# Side-chain substitutions in a minibinder against the glucitol operon activator protein

An exposed β-strand edge poses a double chemical problem: its backbone needs hydrogen-bond partners, while the side chains around it need a surface of matching shape and polarity. At this site on the glucitol operon activator protein from Bacillaceae, the strand is flanked by helices that mix nonpolar and charged residues.

Target sequence: MWSTFFIVFASIWGLQFLLTHLQVKHYQSKIKEVSHRNSGYLGTGYYKKKLGNGAVMLIVCNEDSEIVEAKVMKGLTVFSRFKNSKRLLGMTLEDSKSSEFLSKKETNALTNAISMIENEMKKKREENEAWIS

Starting 70-residue minibinder: QPHKRRVTVVVADGADPDAAPDAPGGPVRIVVEEDEDDDETNVSFVLELNNNPEAVELFFRLFMEAPFNQ

Predicted complex (target, then binder):
Amino acid sequence: MWSTFFIVFASIWGLQFLLTHLQVKHYQSKIKEVSHRNSGYLGTGYYKKKLGNGAVMLIVCNEDSEIVEAKVMKGLTVFSRFKNSKRLLGMTLEDSKSSEFLSKKETNALTNAISMIENEMKKKREENEAWIS
Amino acid sequence: QPHKRRVTVVVADGADPDAAPDAPGGPVRIVVEEDEDDDETNVSFVLELNNNPEAVELFFRLFMEAPFNQ
């Protein structure tokens, strides 16, 4: 009786560690897809409601503010995985903000990522202008 | 009701003060913005890409620690 309880409990905790490890390996494989780029910006936006549902957007843009990679994660569990969002490819950061094909959670996450990218691009342009002047 | 907003800048040059400062790849700048109120949590990361896989790994390590381990 108690032995069965410990075996079940240990199995549940072992499964949790395995699922977490597999999710980390999934993220690492997505890291490799972007790590070879020599220019542009990588931004992620994370949005979560207090009670559960959320989304993550992973955006890579070039120096012309065009999206060259876009990935979405629906939900924020150890089972969640990034999927390609092909409809965002080729859009500018500005145009992507008004996309109607994204859910509200995905739009919030996208806006978070894009705001960070835009701020960093602005800082880079200001540094370059000050250096040239 | 006021909400808390937090901006953190992580600057890593591929070496802490104990590591050699001449490491290739130059400084790594990762900007993290966190905005948490009663109903919603928003976290944002950005990294400029310059063909530095170690910087991208650091970025994702910070990302994994922020959203899923809280």

The binder's third strand pairs with the target edge and also meets the target helix bearing M116 and E120. The binder's helix lies against target Y27 and I31. All structures here are generated by modelling, and effects on binding are predicted from them rather than measured. Each mutant is built on the incumbent, the best design so far, and its substitutions carry forward only if it becomes the new incumbent.

Mutant 1 is E48R+F59Y. Binder E48, on the third strand, touches target Y41 and forms a salt bridge with K124, while helical F59 rests on target L42 and T44. The mutant is predicted to bind about as well as the start. R48 pairs with target E120 and E127, and Y59 hydrogen-bonds to target L42 and T44. Trading salt bridges and burying a hydroxyl may bring little net gain.

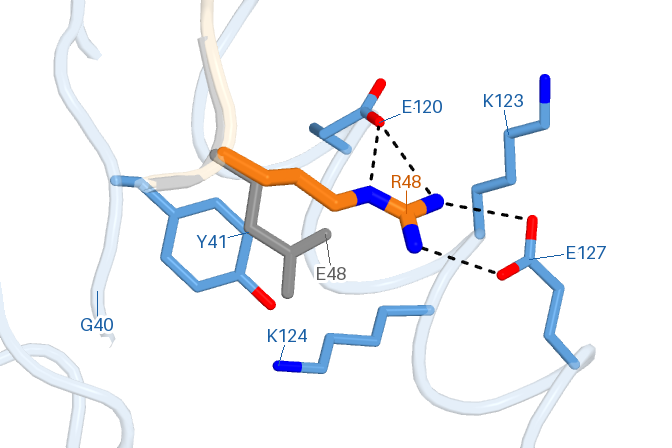
E48R near target Y41, E120, K124 and E127, with the old side chain gray, the new one orange and target residues blue. Here and below, any dashes link polar atoms that lie close in one sampled model; the text goes by what most predictions agree on, which may be fewer bonds.

Mutant 2 is D39E+V43I+F60H. Binder loop residue D39 and strand residue V43 make backbone hydrogen bonds to target K50 and Y46, respectively, and helical F60 contacts target I31 and L58. It is predicted to bind far worse. No reliable bound arrangement emerges, so contacts cannot identify the cause.

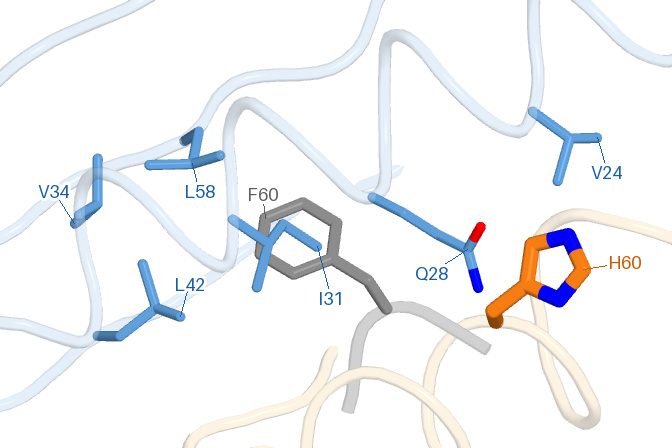
F60H among target V24, Q28, I31 and L58.

Mutant 3 is V43I+N51G. Binder V43 lies against target Y46, and loop residue N51 touches target N38 and bonds to the R37 backbone. Predicted binding is essentially unchanged. Both positions keep their backbone hydrogen bonds, which may matter more than the N38 contact that glycine gives up.

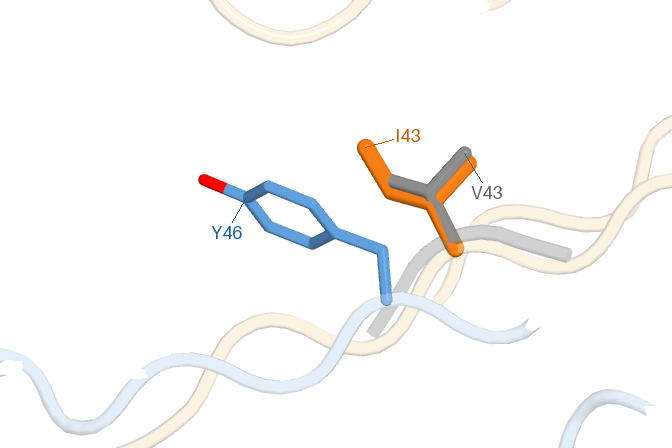
V43I beside target Y46.

Mutant 4 is F45M+E48R+F59Y. Binder strand residue F45 pairs with the backbone of target T44, E48 meets target Y41 and K124, and F59 covers target L42 and T44. Predicted to bind better, this mutant becomes the incumbent. R48 again bridges to target E120 and E127, Y59 bonds to target T44, and binder L49 gains a backbone bond to target S39. Only F45M distinguishes it from mutant 1, so methionine helps in this setting, although its own unchanged contacts do not show why.

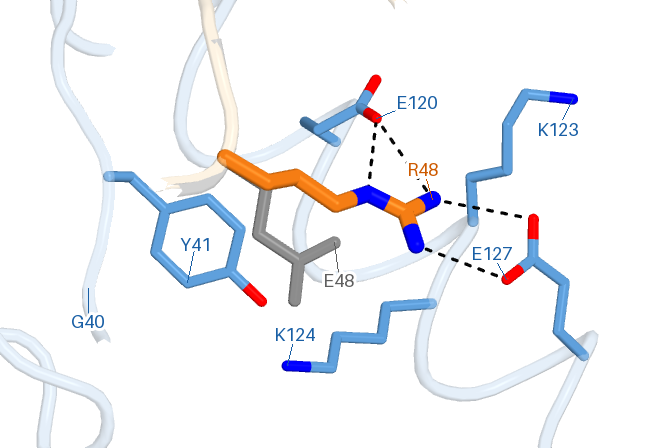
E48R with target Y41, E120, K124 and E127.

Mutant 5 is N42H+S44Q+R48D, all on the third strand. Binder N42 and S44 hydrogen-bond to target N112, and R48 pairs with target E120 and E127. The prediction is much worse binding, with no dependable placement of the binder. Larger side chains may crowd N112 and aspartate may repel the glutamates, but these effects cannot be separated.

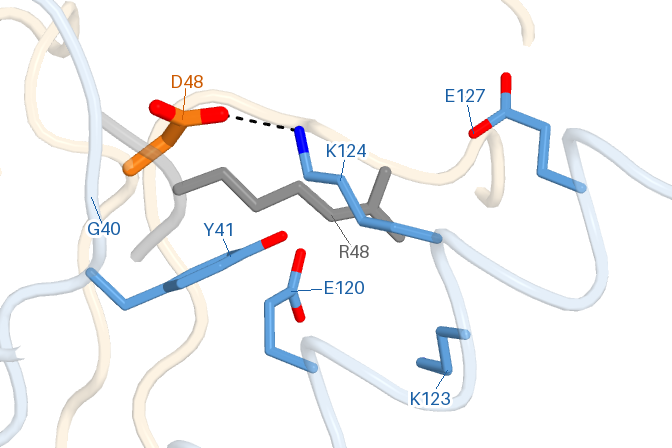
R48D near target E120, K124 and E127.

Mutant 6 is T41V+V43I+Y59F. Binder strand residues T41 and V43 touch target Y46, and Y59 hydrogen-bonds to target T44. It is predicted to bind much like the incumbent. V41 adds contact with target K50, and F59 loses the hydrogen bonding but keeps its packing. Valine and isoleucine are β-branched like the residues they replace, which probably preserves the strand.

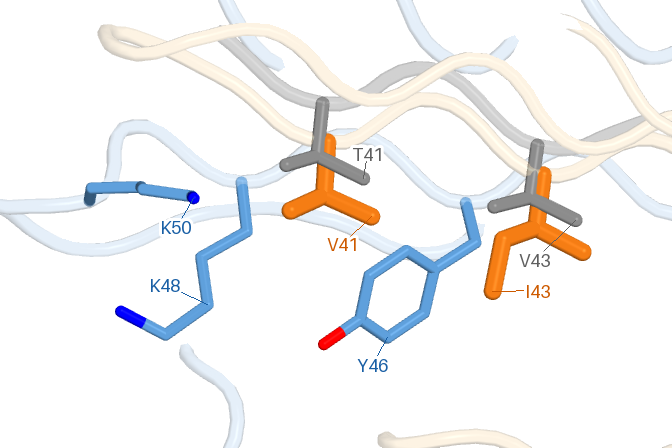
T41V+V43I alongside target Y46, K48 and K50.

Mutant 7 is R48D+N51D+M64V. Binder R48 pairs with target E120 and E127, N51 bonds to target R37, and helical M64 touches target V24 and Y27. This combination is predicted to bind worse. Both aspartates reach target K124, but D48 sits near the like-charged E120, and the R37 bond and V24 contact disappear. The new salt bridges apparently fail to offset these costs.

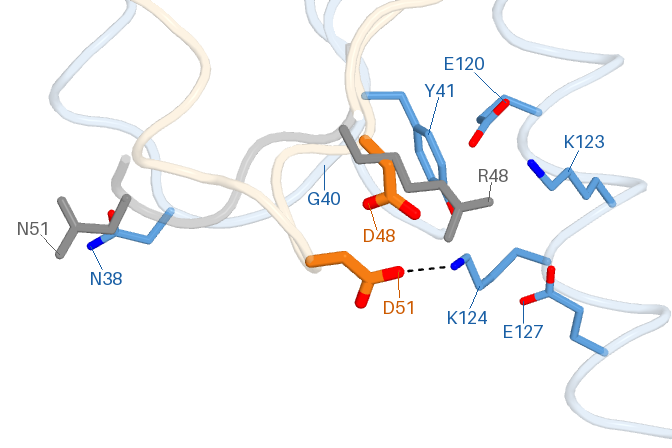
R48D+N51D near target N38, Y41, E120 and K124.

Mutant 8 is V43I+P67M. Binder V43 contacts target Y46, whereas P67, late in the helix, has no consistent partner in the incumbent. The mutant is predicted to bind better and takes over as incumbent. I43 retains the valine's contacts, and M67 lies against target Y27 and Y46. A flexible nonpolar chain meeting these rings is the likelier source of the gain, though P67M is not tested alone.

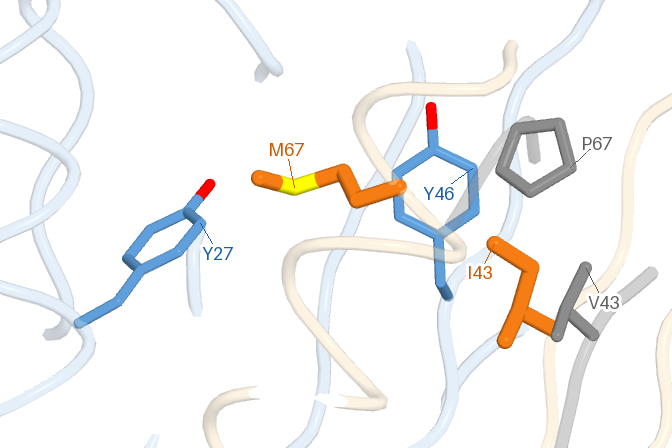
V43I+P67M with target Y27 and Y46.

Mutant 9 is D22P+Y59I. Binder loop residue D22 forms a salt bridge with target K124, and Y59 engages target L42 and T44. Predicted binding stays about level. The salt bridge goes and I59 only grazes L42, while binder M45 and F63 gain contacts along the target strand. These may compensate, or the lost interactions may contribute little.

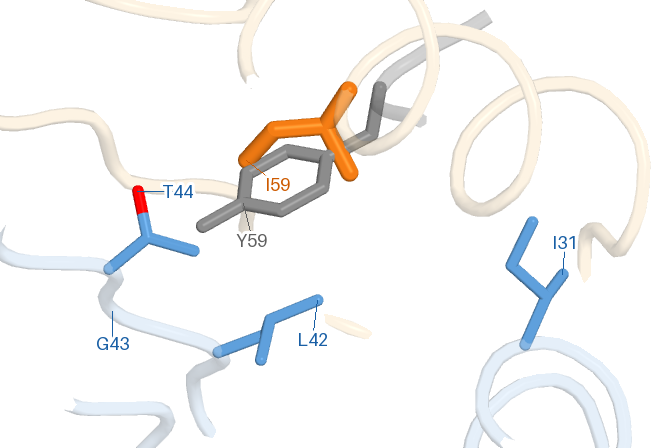
Y59I near target I31, L42 and T44.

Mutant 10 is E57D+Y59P, both in the helix. Binder E57 has no persistent target contact, while Y59 sits on target L42 and T44. The pair is predicted to bind far worse. Neither new residue holds a contact. Since mutant 9 tolerates losing most contacts at position 59, helix distortion by proline, which lacks an amide hydrogen, is a plausible cause. Aspartate also favors helices less than glutamate does.

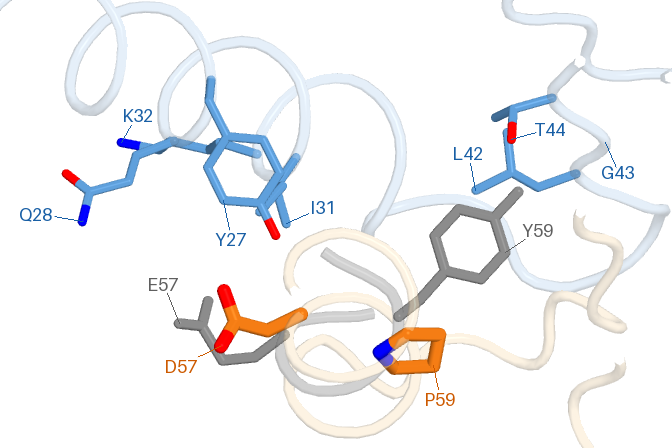
E57D+Y59P near target Q28, I31, L42 and T44.

Mutant 11 is L49D+V56Q. Binder loop residue L49 nestles among target R37, S39, G40, Y41 and L42, and the binder's helical V56 touches target I31 and S35. Worse binding is predicted. D49 gives up that packing and pairs with target K124, close to the like-charged target E63. Q56 bonds to S35 but leaves I31. Lost nonpolar contact at either position could be responsible.

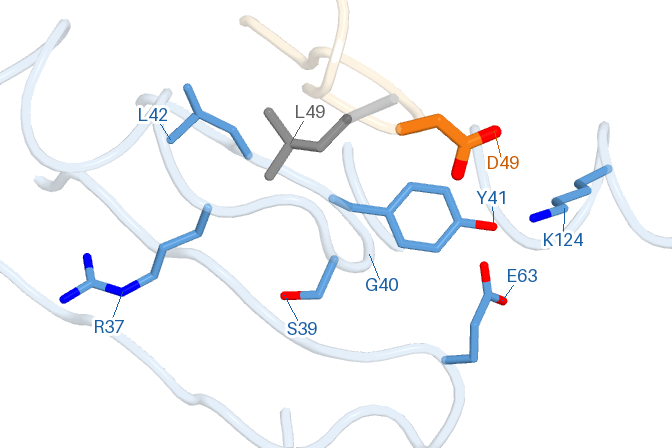
L49D with target R37, Y41, L42, E63 and K124.

Mutant 12 is R6L+D39E. Binder R6, on the first strand, has no regular target partner, and D39 bonds to the backbone of target K50. No appreciable change in binding is predicted. L6 stays out of contact, and E39 keeps the same bond, which presumably depends little on side-chain length.

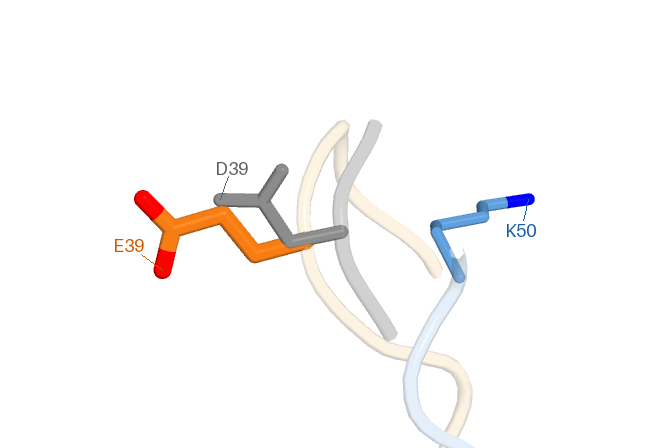
D39E beside target K50.

Mutant 13 is D39M+I43E. Binder D39 pairs with the backbone of target K50, and I43 both bonds to and leans on target Y46. It is predicted to bind worse. Those contacts survive, although binder T41 loses touch with Y46. The contacts explain little, but glutamate may be costly to desolvate beside the ring and suits a strand less than isoleucine does.

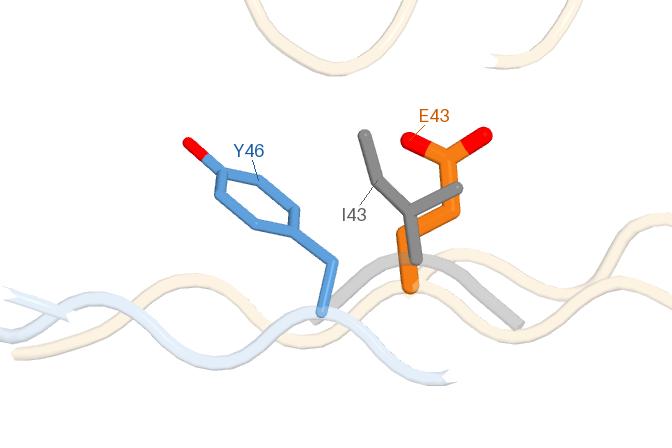
I43E beside target Y46.

Mutant 14 is L47F+F68Y. Binder strand residue L47 pairs with the backbone of target L42, and F68, at the helix end, has no lasting contact. The result is worse predicted binding. F47 adds packing against L42, and Y68 reaches target Q23 and L76. However, binder E33, S44 and Y59 lose interactions with target M116, N112 and L42, respectively, suggesting that the added bulk shifts the interface.

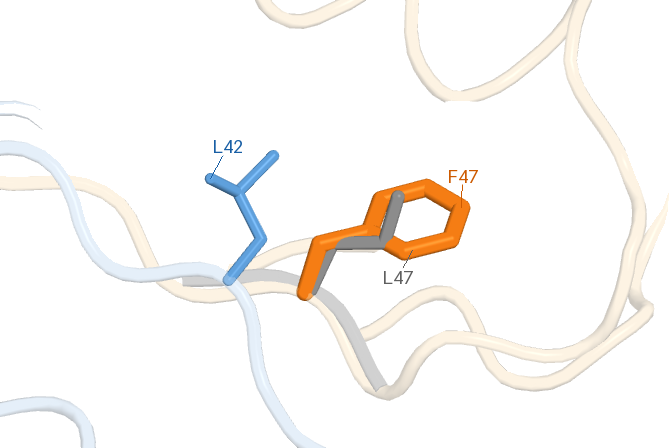
L47F beside target L42.

Mutant 15 is D39E+F60H. Binder D39 bonds to target K50, and F60 now lies against target Y27, Q28 and I31. This mutant is predicted to bind better and replaces the incumbent. Both new residues keep those contacts, leaving the gain unexplained, though the neutral result with D39E in mutant 12 points toward H60. All the substitutions of mutant 2 are now present, so their effect appears to depend on the background, which here includes M45, R48, Y59 and M67.

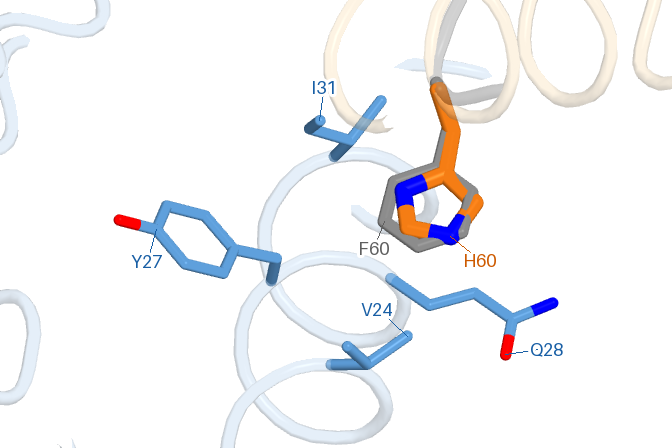
F60H among target V24, Y27, Q28 and I31.

Mutant 16 is T41V+E57D+F63L. Binder T41 contacts target Y46 and K48, E57 now hydrogen-bonds to target Q28, and helical F63 spans target Y27, T44, Y46 and V56. It is predicted to bind about equally well. V41 keeps its contacts, D57 loses Q28, and L63 retains only Y27 and T44. Gains elsewhere, including binder Y59 against target I31, may balance the losses.

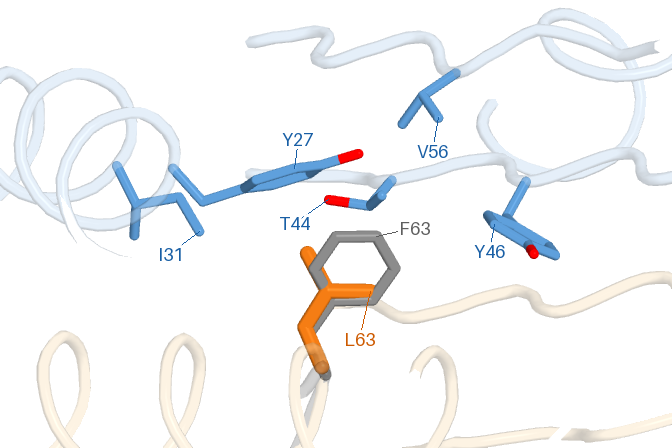
F63L with target Y27, T44, Y46 and V56.

Mutant 17 is V46F+M64F. Binder strand residue V46 fits against target M116, I117 and E120, and M64 against target V24 and Y27. Binding is predicted to be far worse, and the modelled complex is too uncertain to supply contacts. A phenyl ring may overfill the valine's space, but a contribution from M64F cannot be excluded.

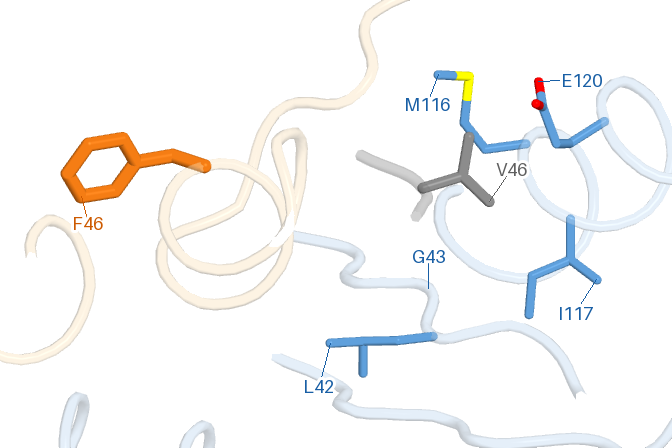
V46F overlaid on the incumbent's pose, near target M116, I117 and E120.

Mutant 18 is D38Y+F68M. Binder loop residue D38 brushes target K50, and F68 now rests on target V24. The mutant is predicted to bind worse. Y38 finds no stable partner, M68 scarcely reaches V24, and binder E33 loses target M116. Reduced packing, or removal of a negative charge near K50, may account for the decline.

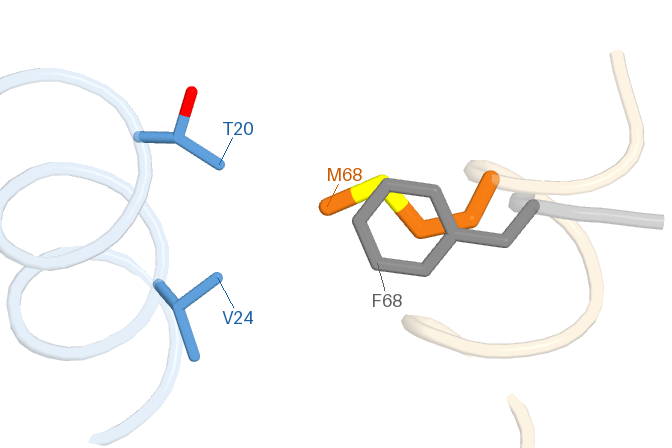
F68M near target T20 and V24.

The best design overall is mutant 15, which carries D39E+V43I+F45M+E48R+F59Y+F60H+P67M. Its interface is modelled with confidence, and it is predicted to bind far better than the start.

Final sequence: QPHKRRVTVVVADGADPDAAPDAPGGPVRIVVEEDEDDEETNISMVLRLNNNPEAVELYHRLFMEAMFNQ

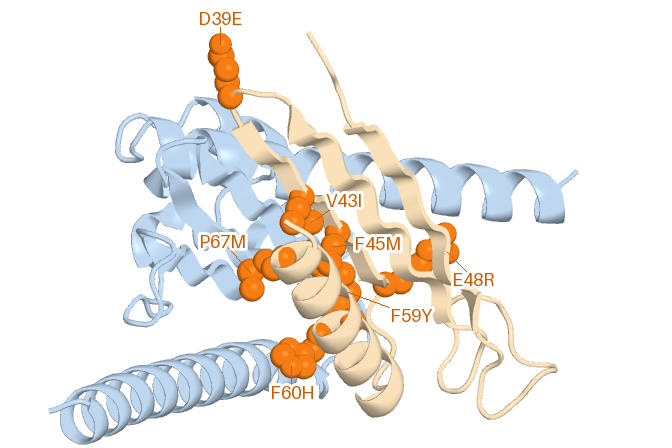
The final complex, with the target pale blue, the binder pale orange and side chains that differ from the start as orange spheres.

For this target, the predictions favor a binder whose residues 39 to 49 pair with the exposed strand and its adjoining loops through the backbone. Uncharged β-branched residues suit binder positions 41 and 43, beside target Y46, and methionine is preferred to phenylalanine at 45. The better designs keep small polar residues at 42 and 44 for target N112, valine at 46 against target M116 and I117, and leucine at 47 and 49. Arginine at 48 complements target E120 and E127, although no benefit is shown for it alone.

On the binder helix, the predictions favor largely nonpolar coverage of target V24, Y27, I31 and Y46, supplied by binder V56, F63, M64, M67 and F68. Histidine suits position 60 in the final background, position 59 accepts tyrosine, phenylalanine or isoleucine, and 63 tolerates leucine. The features to avoid are inferred from combined substitutions: proline in mid-helix, acidic residues at 43 or 49, aspartate at 48, and added bulk at 42, 44, 46 or 47.